# Side chains at the interface of a minibinder and a Knr4/Smi1-like protein

The target was a Knr4/Smi1-like domain-containing protein from Mycobacteriaceae, and the sequence used may represent just one of its domains.

Target sequence: MSERDREILAKHVEGTANTIRQYVDILEGESSPAGREAIYALAHDEGVDPDDFDYTESLQEWPLEIVDERGREFAVVLSTGGPHVEVVADGLSSPRLEGYWGGERVTRYGDYLSTFLDYFIER

The site took in the target's N-terminal helices, an acidic stretch around Asp45 and Glu46, a strand running from Leu64 to Glu69, and the loop at Thr80. The binder was a 69-residue miniprotein with an arginine-rich N-terminal strand followed by helices.

Starting design: RRRRIFREGAELSENFFAAKLEIIEEAREKGAEAFSEEELDRILDRYAEFLSRREIRMLRRLYRQLTGR

Predicted complex (target, then binder):
């Protein structure tokens, strides 16, 4: 893996983290200033008129796979085919966002990831 | 191990992955700061006939994630 490839992986993971934070802002307060800004940003990112943007549909369409191994792991896979990007919790540590490409790994932590995972977890 | 296909339309076409690779390669070659929306639009135009609306939206999202724009 080249230095450039590692840089692209890191940017992809950072950008994914930003997107997740935007959805979490909406989930925590759709009508709040942060939630409204996030709706506009996400609509822009997808090339969609904010007035026509269905953020719930957008969020629900984003995962490619859900891995649910009760008592061990819950993971939401957001990208495959190189790089691989997912949000994962194993029940022992804080949830993390991870990217994998060519043997390299980039990891981000943050409380917002718990909110993101909770949206997909059945209760 | 339990796996769930979370949504209808989760399958992505060969053309989606081809376009994704072009976007990644452009970011590699030029660097994220030099990868303009015009260049993204040119890539998408080559594939637009073969991509679903969802796939195009995902590729635009990928571009934003890579470039920070």
């Amino acid at each position: 893996m080249s230095e450039r490839d590692r840089e692209i992986l890191a940017k992809h993971v950072e950008g994914t983290a930003n997107t997740i934070r935007q959805y979490v802002d909406i989930l925590e307060g759709e009508s709040s200033p942060a939630g409204r800004e996030a709706i506009y940003a996400l609509a822009h990112d997808e090339g969609v008129d904010p007035d026509d943007f269905d953020y719930t549909e957008s969020l629900q369409e984003w995962p490619l796979e859900i891995v649910d191994e009760r008592g061990r792991e819950f993971a939401v896979v957001l990208s495959t085919g190189g790089p691989h990007v997912e949000v994962v919790a194993d029940g022992l540590s804080s949830p993390r966002l991870e990217g994998y490409w060519g043997g390299e790994r980039v990891t981000r932590y943050g409380d917002y990831l718990s909110t993101f995972l909770d949206y997909f977890i059945e209760r | 191990r339990r796996r769930r296909i979370f949504r209808e339309g989760a399958e992505l076409s060969e053309n989606f992955f081809a376009a994704k690779l072009e976007i990644i390669e452009e970011a590699r070659e030029k660097g994220a700061e030099a990868f303009s929306e015009e260049e993204l639009d040119r890539i998408l135009d080559r594939y637009a006939e073969f991509l679903s609306r969802r796939e195009i939206r995902m590729l635009r999202r990928l571009y934003r994630q890579l470039t920070g724009r």

None of these binders was made or assayed, so every structure and every effect on binding is a prediction. Each step was compared with the parent sequence, meaning the best design up to that point.

## The Thr80 loop

Step 1, Phe17→Tyr in binder helix 1, gave a better predicted binder and was carried forward. The phenylalanine had only grazed the target's Thr80, whereas tyrosine formed a hydrogen bond with it. Adding a hydroxyl to the same ring plausibly suited this polar neighbor. The strand pairing also shifted: binder Arg2 lost its backbone bond to target Asp68, while binder Arg4 and Phe6 gained backbone bonds to target Asp68 and Ile66. The benefit may therefore not have been entirely local.

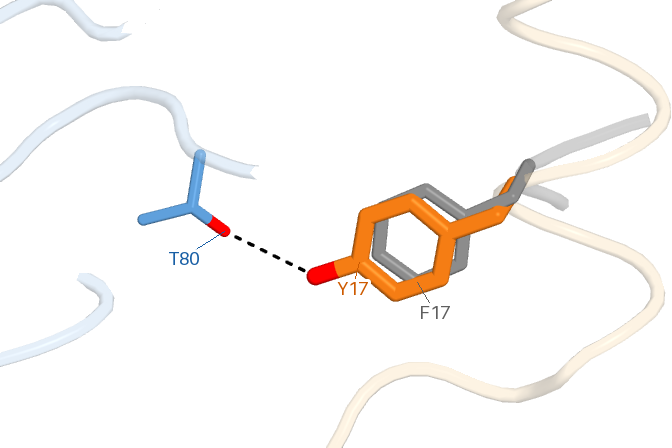
Phe17→Tyr beside target Thr80, with the old side chain in gray, the new one in orange and the target's residues in blue. These views use one predicted model apiece and draw its polar contacts as dashes; some don't hold up in repeat predictions, and the text doesn't count them.

In step 2, Tyr17→Gln made a far poorer predicted binder, and tyrosine stayed. The Thr80 hydrogen bond could not be compared with a new contact, because the complex was not modelled with any confidence. Glutamine can form hydrogen bonds too, so the ring's reach and rigidity may have mattered along with the polar tip.

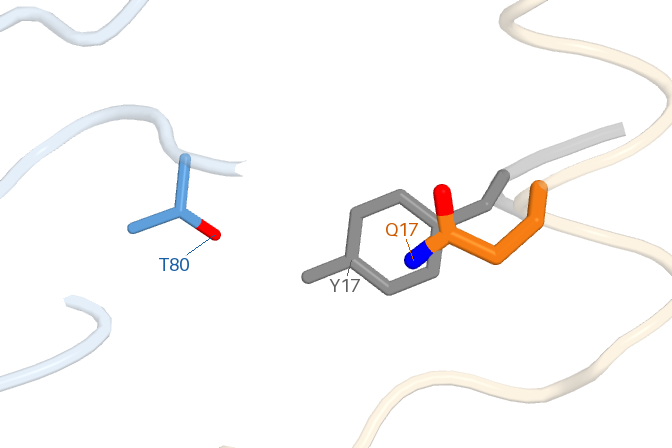
Tyr17→Gln, shown with target Thr80.

## The target's N-terminal helix

Ala32→Leu, in the loop after binder helix 1, produced a better predicted binder in step 3 and joined the parent sequence. Alanine had rested against target Lys11, and leucine reached Ile8 as well. Binder Ala27 also came into contact with Ile8, and the backbone of binder Glu29 bonded to target Arg4, although the strand bonds gained in step 1 disappeared. Leucine probably helped by covering the nonpolar surface formed by Ile8 and the hydrocarbon stem of Lys11.

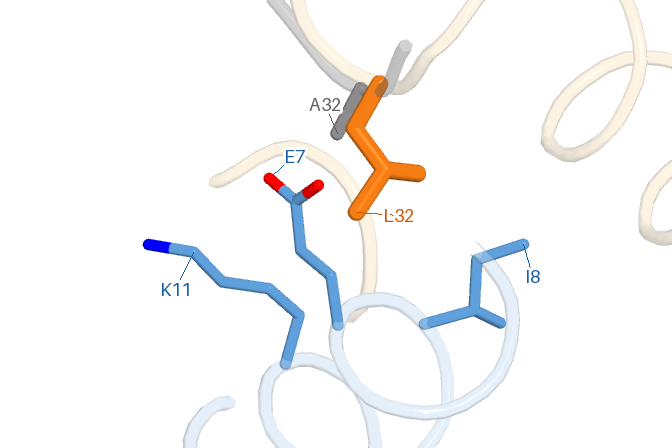
Ala32→Leu with target Glu7, Ile8 and Lys11.

Step 4 put Gly31→Tyr into the same loop, and the result was a much poorer predicted binder that was discarded. Neither residue did more than brush target Arg4. Around the edit, however, binder Ala27 and Leu32 both came away from target Ile8, and the backbone bonding to target Arg4 moved from binder Glu29 to Ala27 and Lys30. Glycine permits backbone angles that other residues resist, and the loop may have needed them to seat Leu32.

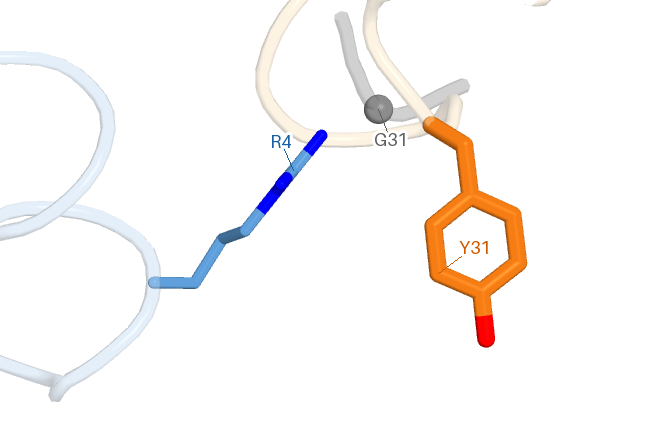
Gly31→Tyr near target Arg4.

With Arg28→Glu in binder helix 1, step 5 gave an essentially equivalent predicted binder, and the parent sequence was retained. Arginine had formed a salt bridge with target Asp5 and lain against Ile8 and Trp101. Glutamate kept the Ile8 contact and the backbone bond to target Arg4, but left Trp101 and put a negative charge beside Asp5. That this cost so little suggests the salt bridge contributed little, as is common for ion pairs exposed to water.

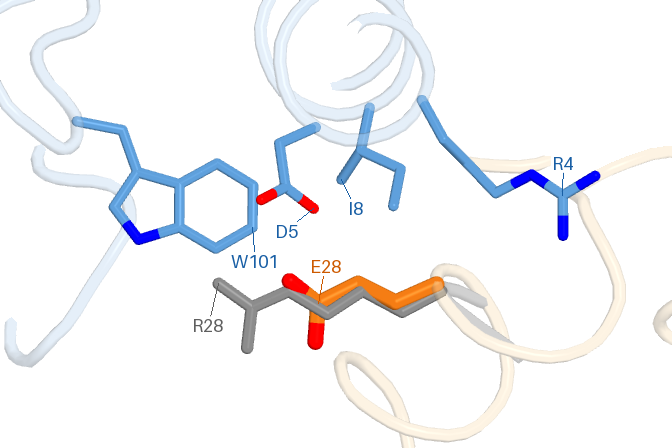
Arg28→Glu with target Arg4, Asp5, Ile8 and Trp101.

## The Thr19 face and the loops at Pro63 and Thr80

Step 6, Gln65→Lys in binder helix 3, yielded a far poorer predicted binder and was dropped. Glutamine had lain over target Gly15 and Thr16 while hydrogen-bonding to Thr19. Lysine kept the packing without the bond. Along the same helix, binder Arg54, Arg57 and Arg60 lost their packing against target Glu61, Val48 and Glu46, respectively. A neutral amide seems to have fitted this close approach between helices better than a longer, charged side chain.

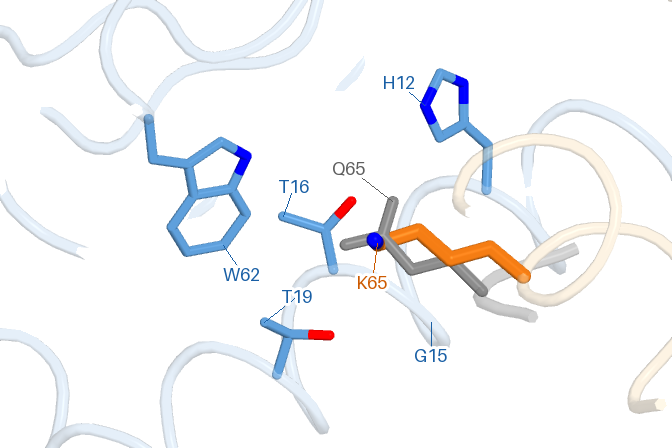
Gln65→Lys with target His12, Gly15, Thr16, Thr19 and Trp62.

Step 7 combined Arg7→Phe, in the loop after the binder's strand, with Tyr17→His. The pair made a poorer predicted binder, and neither edit was kept. Arg7 had been only marginally in contact with target Gln60, while phenylalanine settled against Pro63. Histidine, shorter than tyrosine, gave up the hydrogen bond to target Thr80 and scarcely reached it. That loss would agree with steps 1 and 2, but the effects of these edits could not be separated.

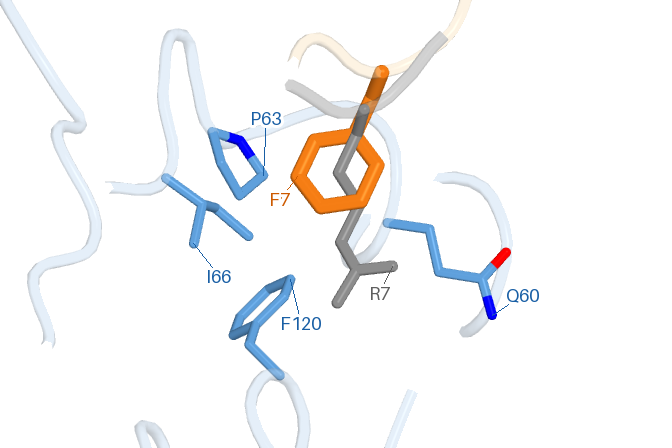
Arg7→Phe with target Gln60, Pro63, Ile66 and Phe120.

A much poorer predicted binder came from Gln65→Thr in step 8, so glutamine remained. Threonine lay against target His12 and Gly15, without glutamine's Thr16 contact or Thr19 hydrogen bond. Binder Arg57 and Arg60 again lost packing, and binder Arg61 lost its backbone bond to target Asp45. Threonine was probably too short, and its β-branching is also unfavorable in helices. Both replacements at this position had lost the Thr19 bond, making it the likeliest common cause.

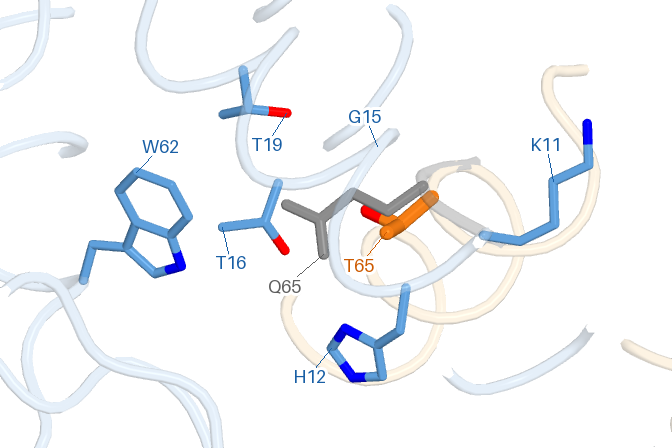
Gln65→Thr with target Lys11, His12, Gly15, Thr16, Thr19 and Trp62.

## Binder helix 1 against Trp101 and Ile8

Ile24→Met, in step 9, left the design neither a better nor a poorer predicted binder and was not adopted. Isoleucine had packed against target Trp101. Methionine did the same and extended to Pro83, whose backbone also accepted a hydrogen bond from binder Lys20. Either hydrophobic side chain apparently served, and the added contacts brought no clear advantage.

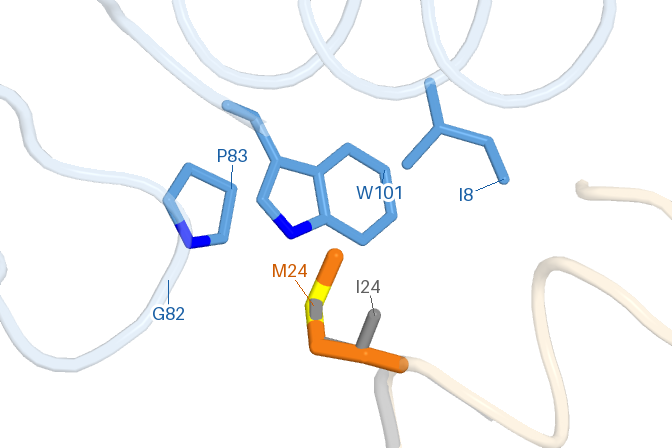
Ile24→Met with target Ile8, Gly82, Pro83 and Trp101.

In step 10, Ala27→Gln resulted in a far poorer predicted binder, and alanine stayed. Both residues contacted target Ile8, so that contact alone did not explain the drop. Elsewhere along helix 1, binder Tyr17 lost its bond to target Thr80, and binder Glu29 lost its backbone bond to target Arg4. A larger, polar side chain in a snug nonpolar spot may have nudged the helix out of position.

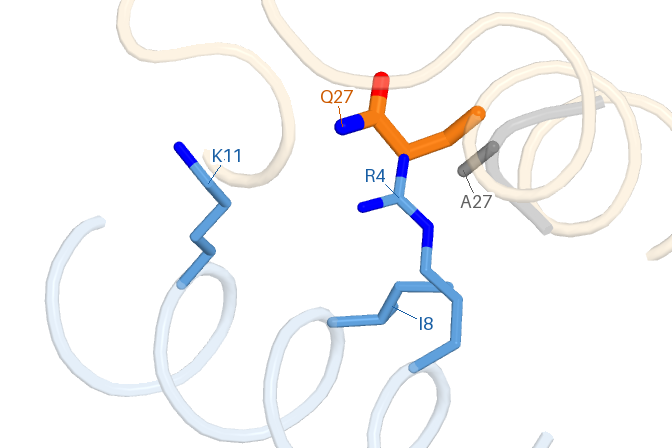
Ala27→Gln with target Arg4, Ile8 and Lys11.

## The acidic surfaces

Step 11 paired Arg2→Met in the binder's strand with Arg54→Val in helix 3. Together they gave a poorer predicted binder and were set aside. Arg2 had lain against target Val67 and formed a salt bridge with Glu73, whereas methionine only skimmed Glu69. Arg54 had engaged target Glu61 through packing, a salt bridge and a hydrogen bond to its backbone, and valine hardly reached it. Removing positive charges from an acidic surface was a reasonable explanation, but binder Tyr17 also lost its Thr80 bond, and neither edit was tried alone.

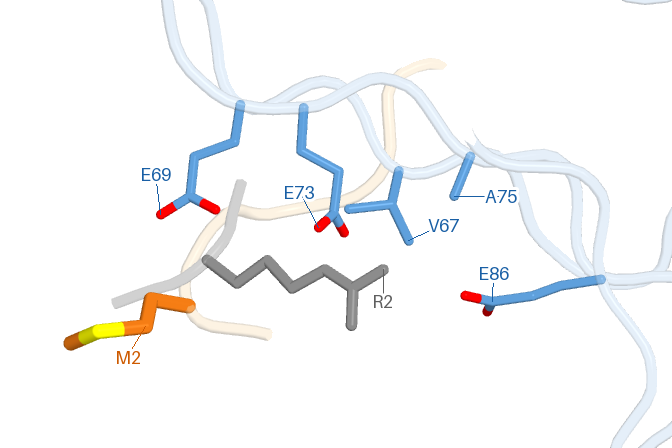
Arg2→Met with target Val67, Glu69, Glu73, Ala75 and Glu86.

For Arg60→Leu in helix 3, step 12 returned a comparable predicted binder, and the parent sequence stood. Arginine had packed against target Glu46 without forming a salt bridge, and leucine reproduced that packing. The contact therefore seemed not to depend on charge.

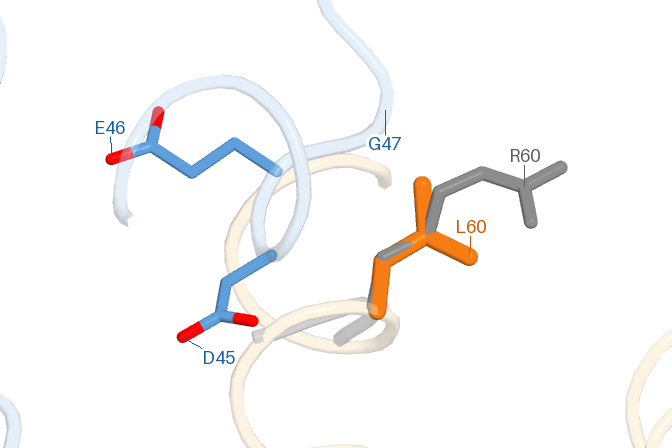
Arg60→Leu with target Asp45, Glu46 and Gly47.

The neighboring edit Arg61→Tyr, step 13, made a poorer predicted binder and was not kept. Tyrosine preserved arginine's hydrogen bond to target Tyr23 and its packing against Trp62. It lost the salt bridge to target Glu46 and the backbone bond to Asp45, while binder Arg57 and Arg60 slipped off target Val48 and Glu46. Here the charge probably did matter, since arginine could lie against an aromatic ring and pair with an acid at once.

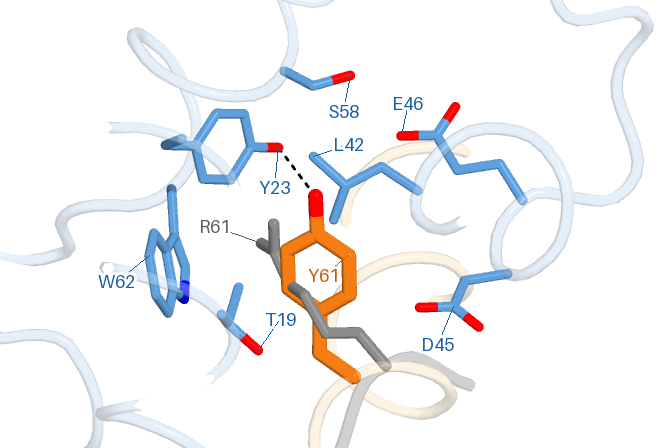
Arg61→Tyr with target Thr19, Tyr23, Leu42, Asp45, Glu46, Ser58 and Trp62.

## Around the target's Arg4 and Ile8

Step 14, Glu29→Met at the end of binder helix 1, gave a predicted binder on a par with the parent sequence, which was retained. Both residues bonded to target Arg4 through the backbone, an interaction that did not need glutamate's charge.

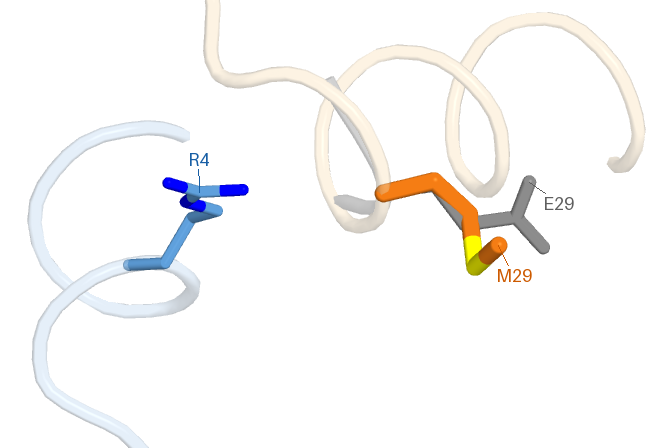
Glu29→Met beside target Arg4.

Glu29→Val in step 15 was likewise no better or poorer as a predicted binder, and glutamate stayed. The backbone bond to target Arg4 survived, although the distant binder Arg2 lost its contact with target Val67. With acidic, flexible and branched residues all faring alike, this side chain appeared to contribute little.

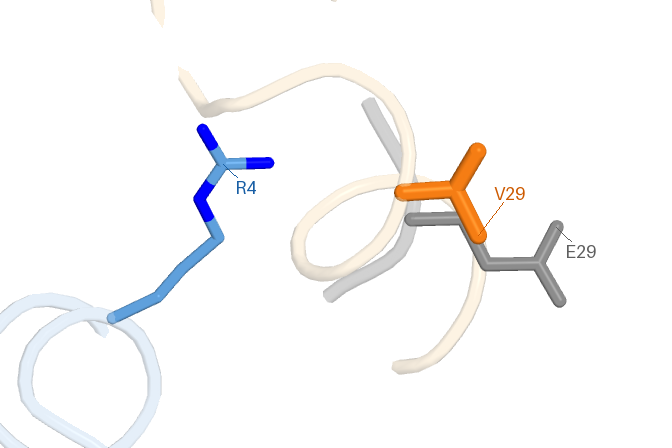
Glu29→Val beside target Arg4.

Leu32→Phe, in step 16, led to a far poorer predicted binder and was discarded. Phenylalanine kept leucine's contacts with target Ile8 and Lys11 and added Glu7. However, binder Glu29 lost its backbone bond to target Arg4, and binder Arg57 and Arg60 lost their packing against target Val48 and Glu46. Taken with step 3, this suggested a size optimum: alanine underfilled the spot, while a rigid ring may have displaced the binder.

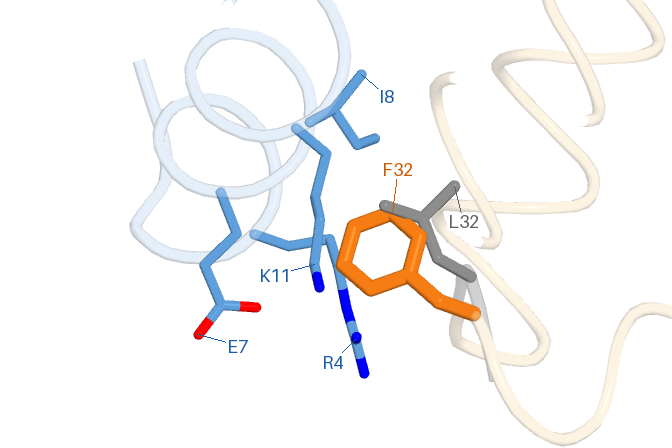
Leu32→Phe with target Arg4, Glu7, Ile8 and Lys11.

## The strand edge and His12

Step 17 combined Ile5→Pro in the binder's strand with Leu62→Phe in helix 3. This was a better predicted binder, and both edits were carried forward. Ile5 had lightly touched target Ile66 and Asp68, and proline sat just as loosely near Leu64 and Glu65. Phenylalanine packed against target His12, as leucine had. Binder Arg1 took over the contact with target Val67 from Arg2 and gained salt bridges to target Glu73 and Glu86, while binder Glu29 lost its bond to target Arg4. Proline may have repositioned the strand, or the aromatic ring may have suited histidine better, but neither edit could be credited alone.

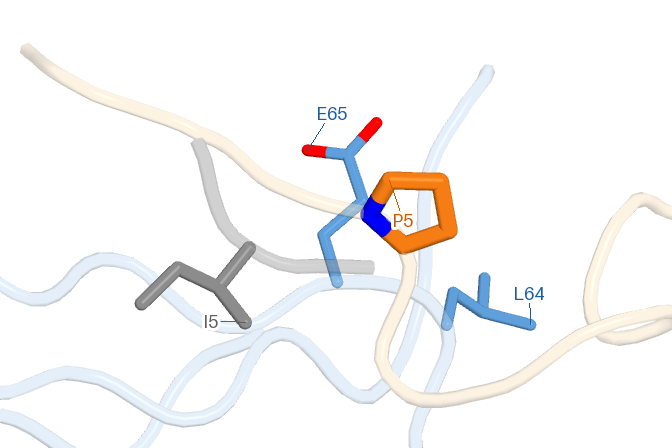
Ile5→Pro with target Leu64 and Glu65, the old binder laid onto the new pose.

## The whole interface

The best design overall came from step 17 and carried Ile5→Pro, Phe17→Tyr, Ala32→Leu and Leu62→Phe. It was a far better predicted binder than the starting design, and its interface was modelled with confidence.

Final design: RRRRPFREGAELSENFYAAKLEIIEEAREKGLEAFSEEELDRILDRYAEFLSRREIRMLRRFYRQLTGR

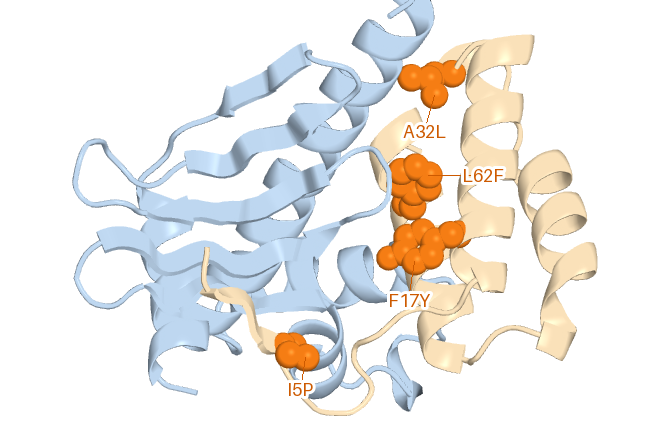
The final complex, with the target in pale blue, the binder in pale orange and the side chains that differ from the start as orange spheres.

## What this target wants from a binder

The predictions favored precisely placed polar groups: tyrosine at binder position 17 for target Thr80, glutamine at 65 for target Thr19, and arginine at 61 among target Tyr23, Glu46 and Trp62. Near target Ile8 and Lys11, they favored a close fit, with alanine at binder position 27, glycine at 31 and leucine at 32.

Proline at binder position 5 and phenylalanine at 62 were supported only as a pair, as was keeping the arginines at 2 and 54. In the final model, the binder's basic N-terminus lay along the target's acidic strand, with binder Phe6 against target Pro63, Ile66 and Phe120, though Phe6 was never varied. Binder position 24 accepted either hydrophobic residue tried, and positions 28, 29 and 60 tolerated changes in charge.

The predictions argued against adding bulk at binder positions 27 and 31, going beyond leucine to an aromatic ring at 32, or giving up the polar partners at 17, 61 and 65. An extra contact at the edited residue was not enough to make a better predicted binder, and the poorer designs often lost contacts well away from the edit.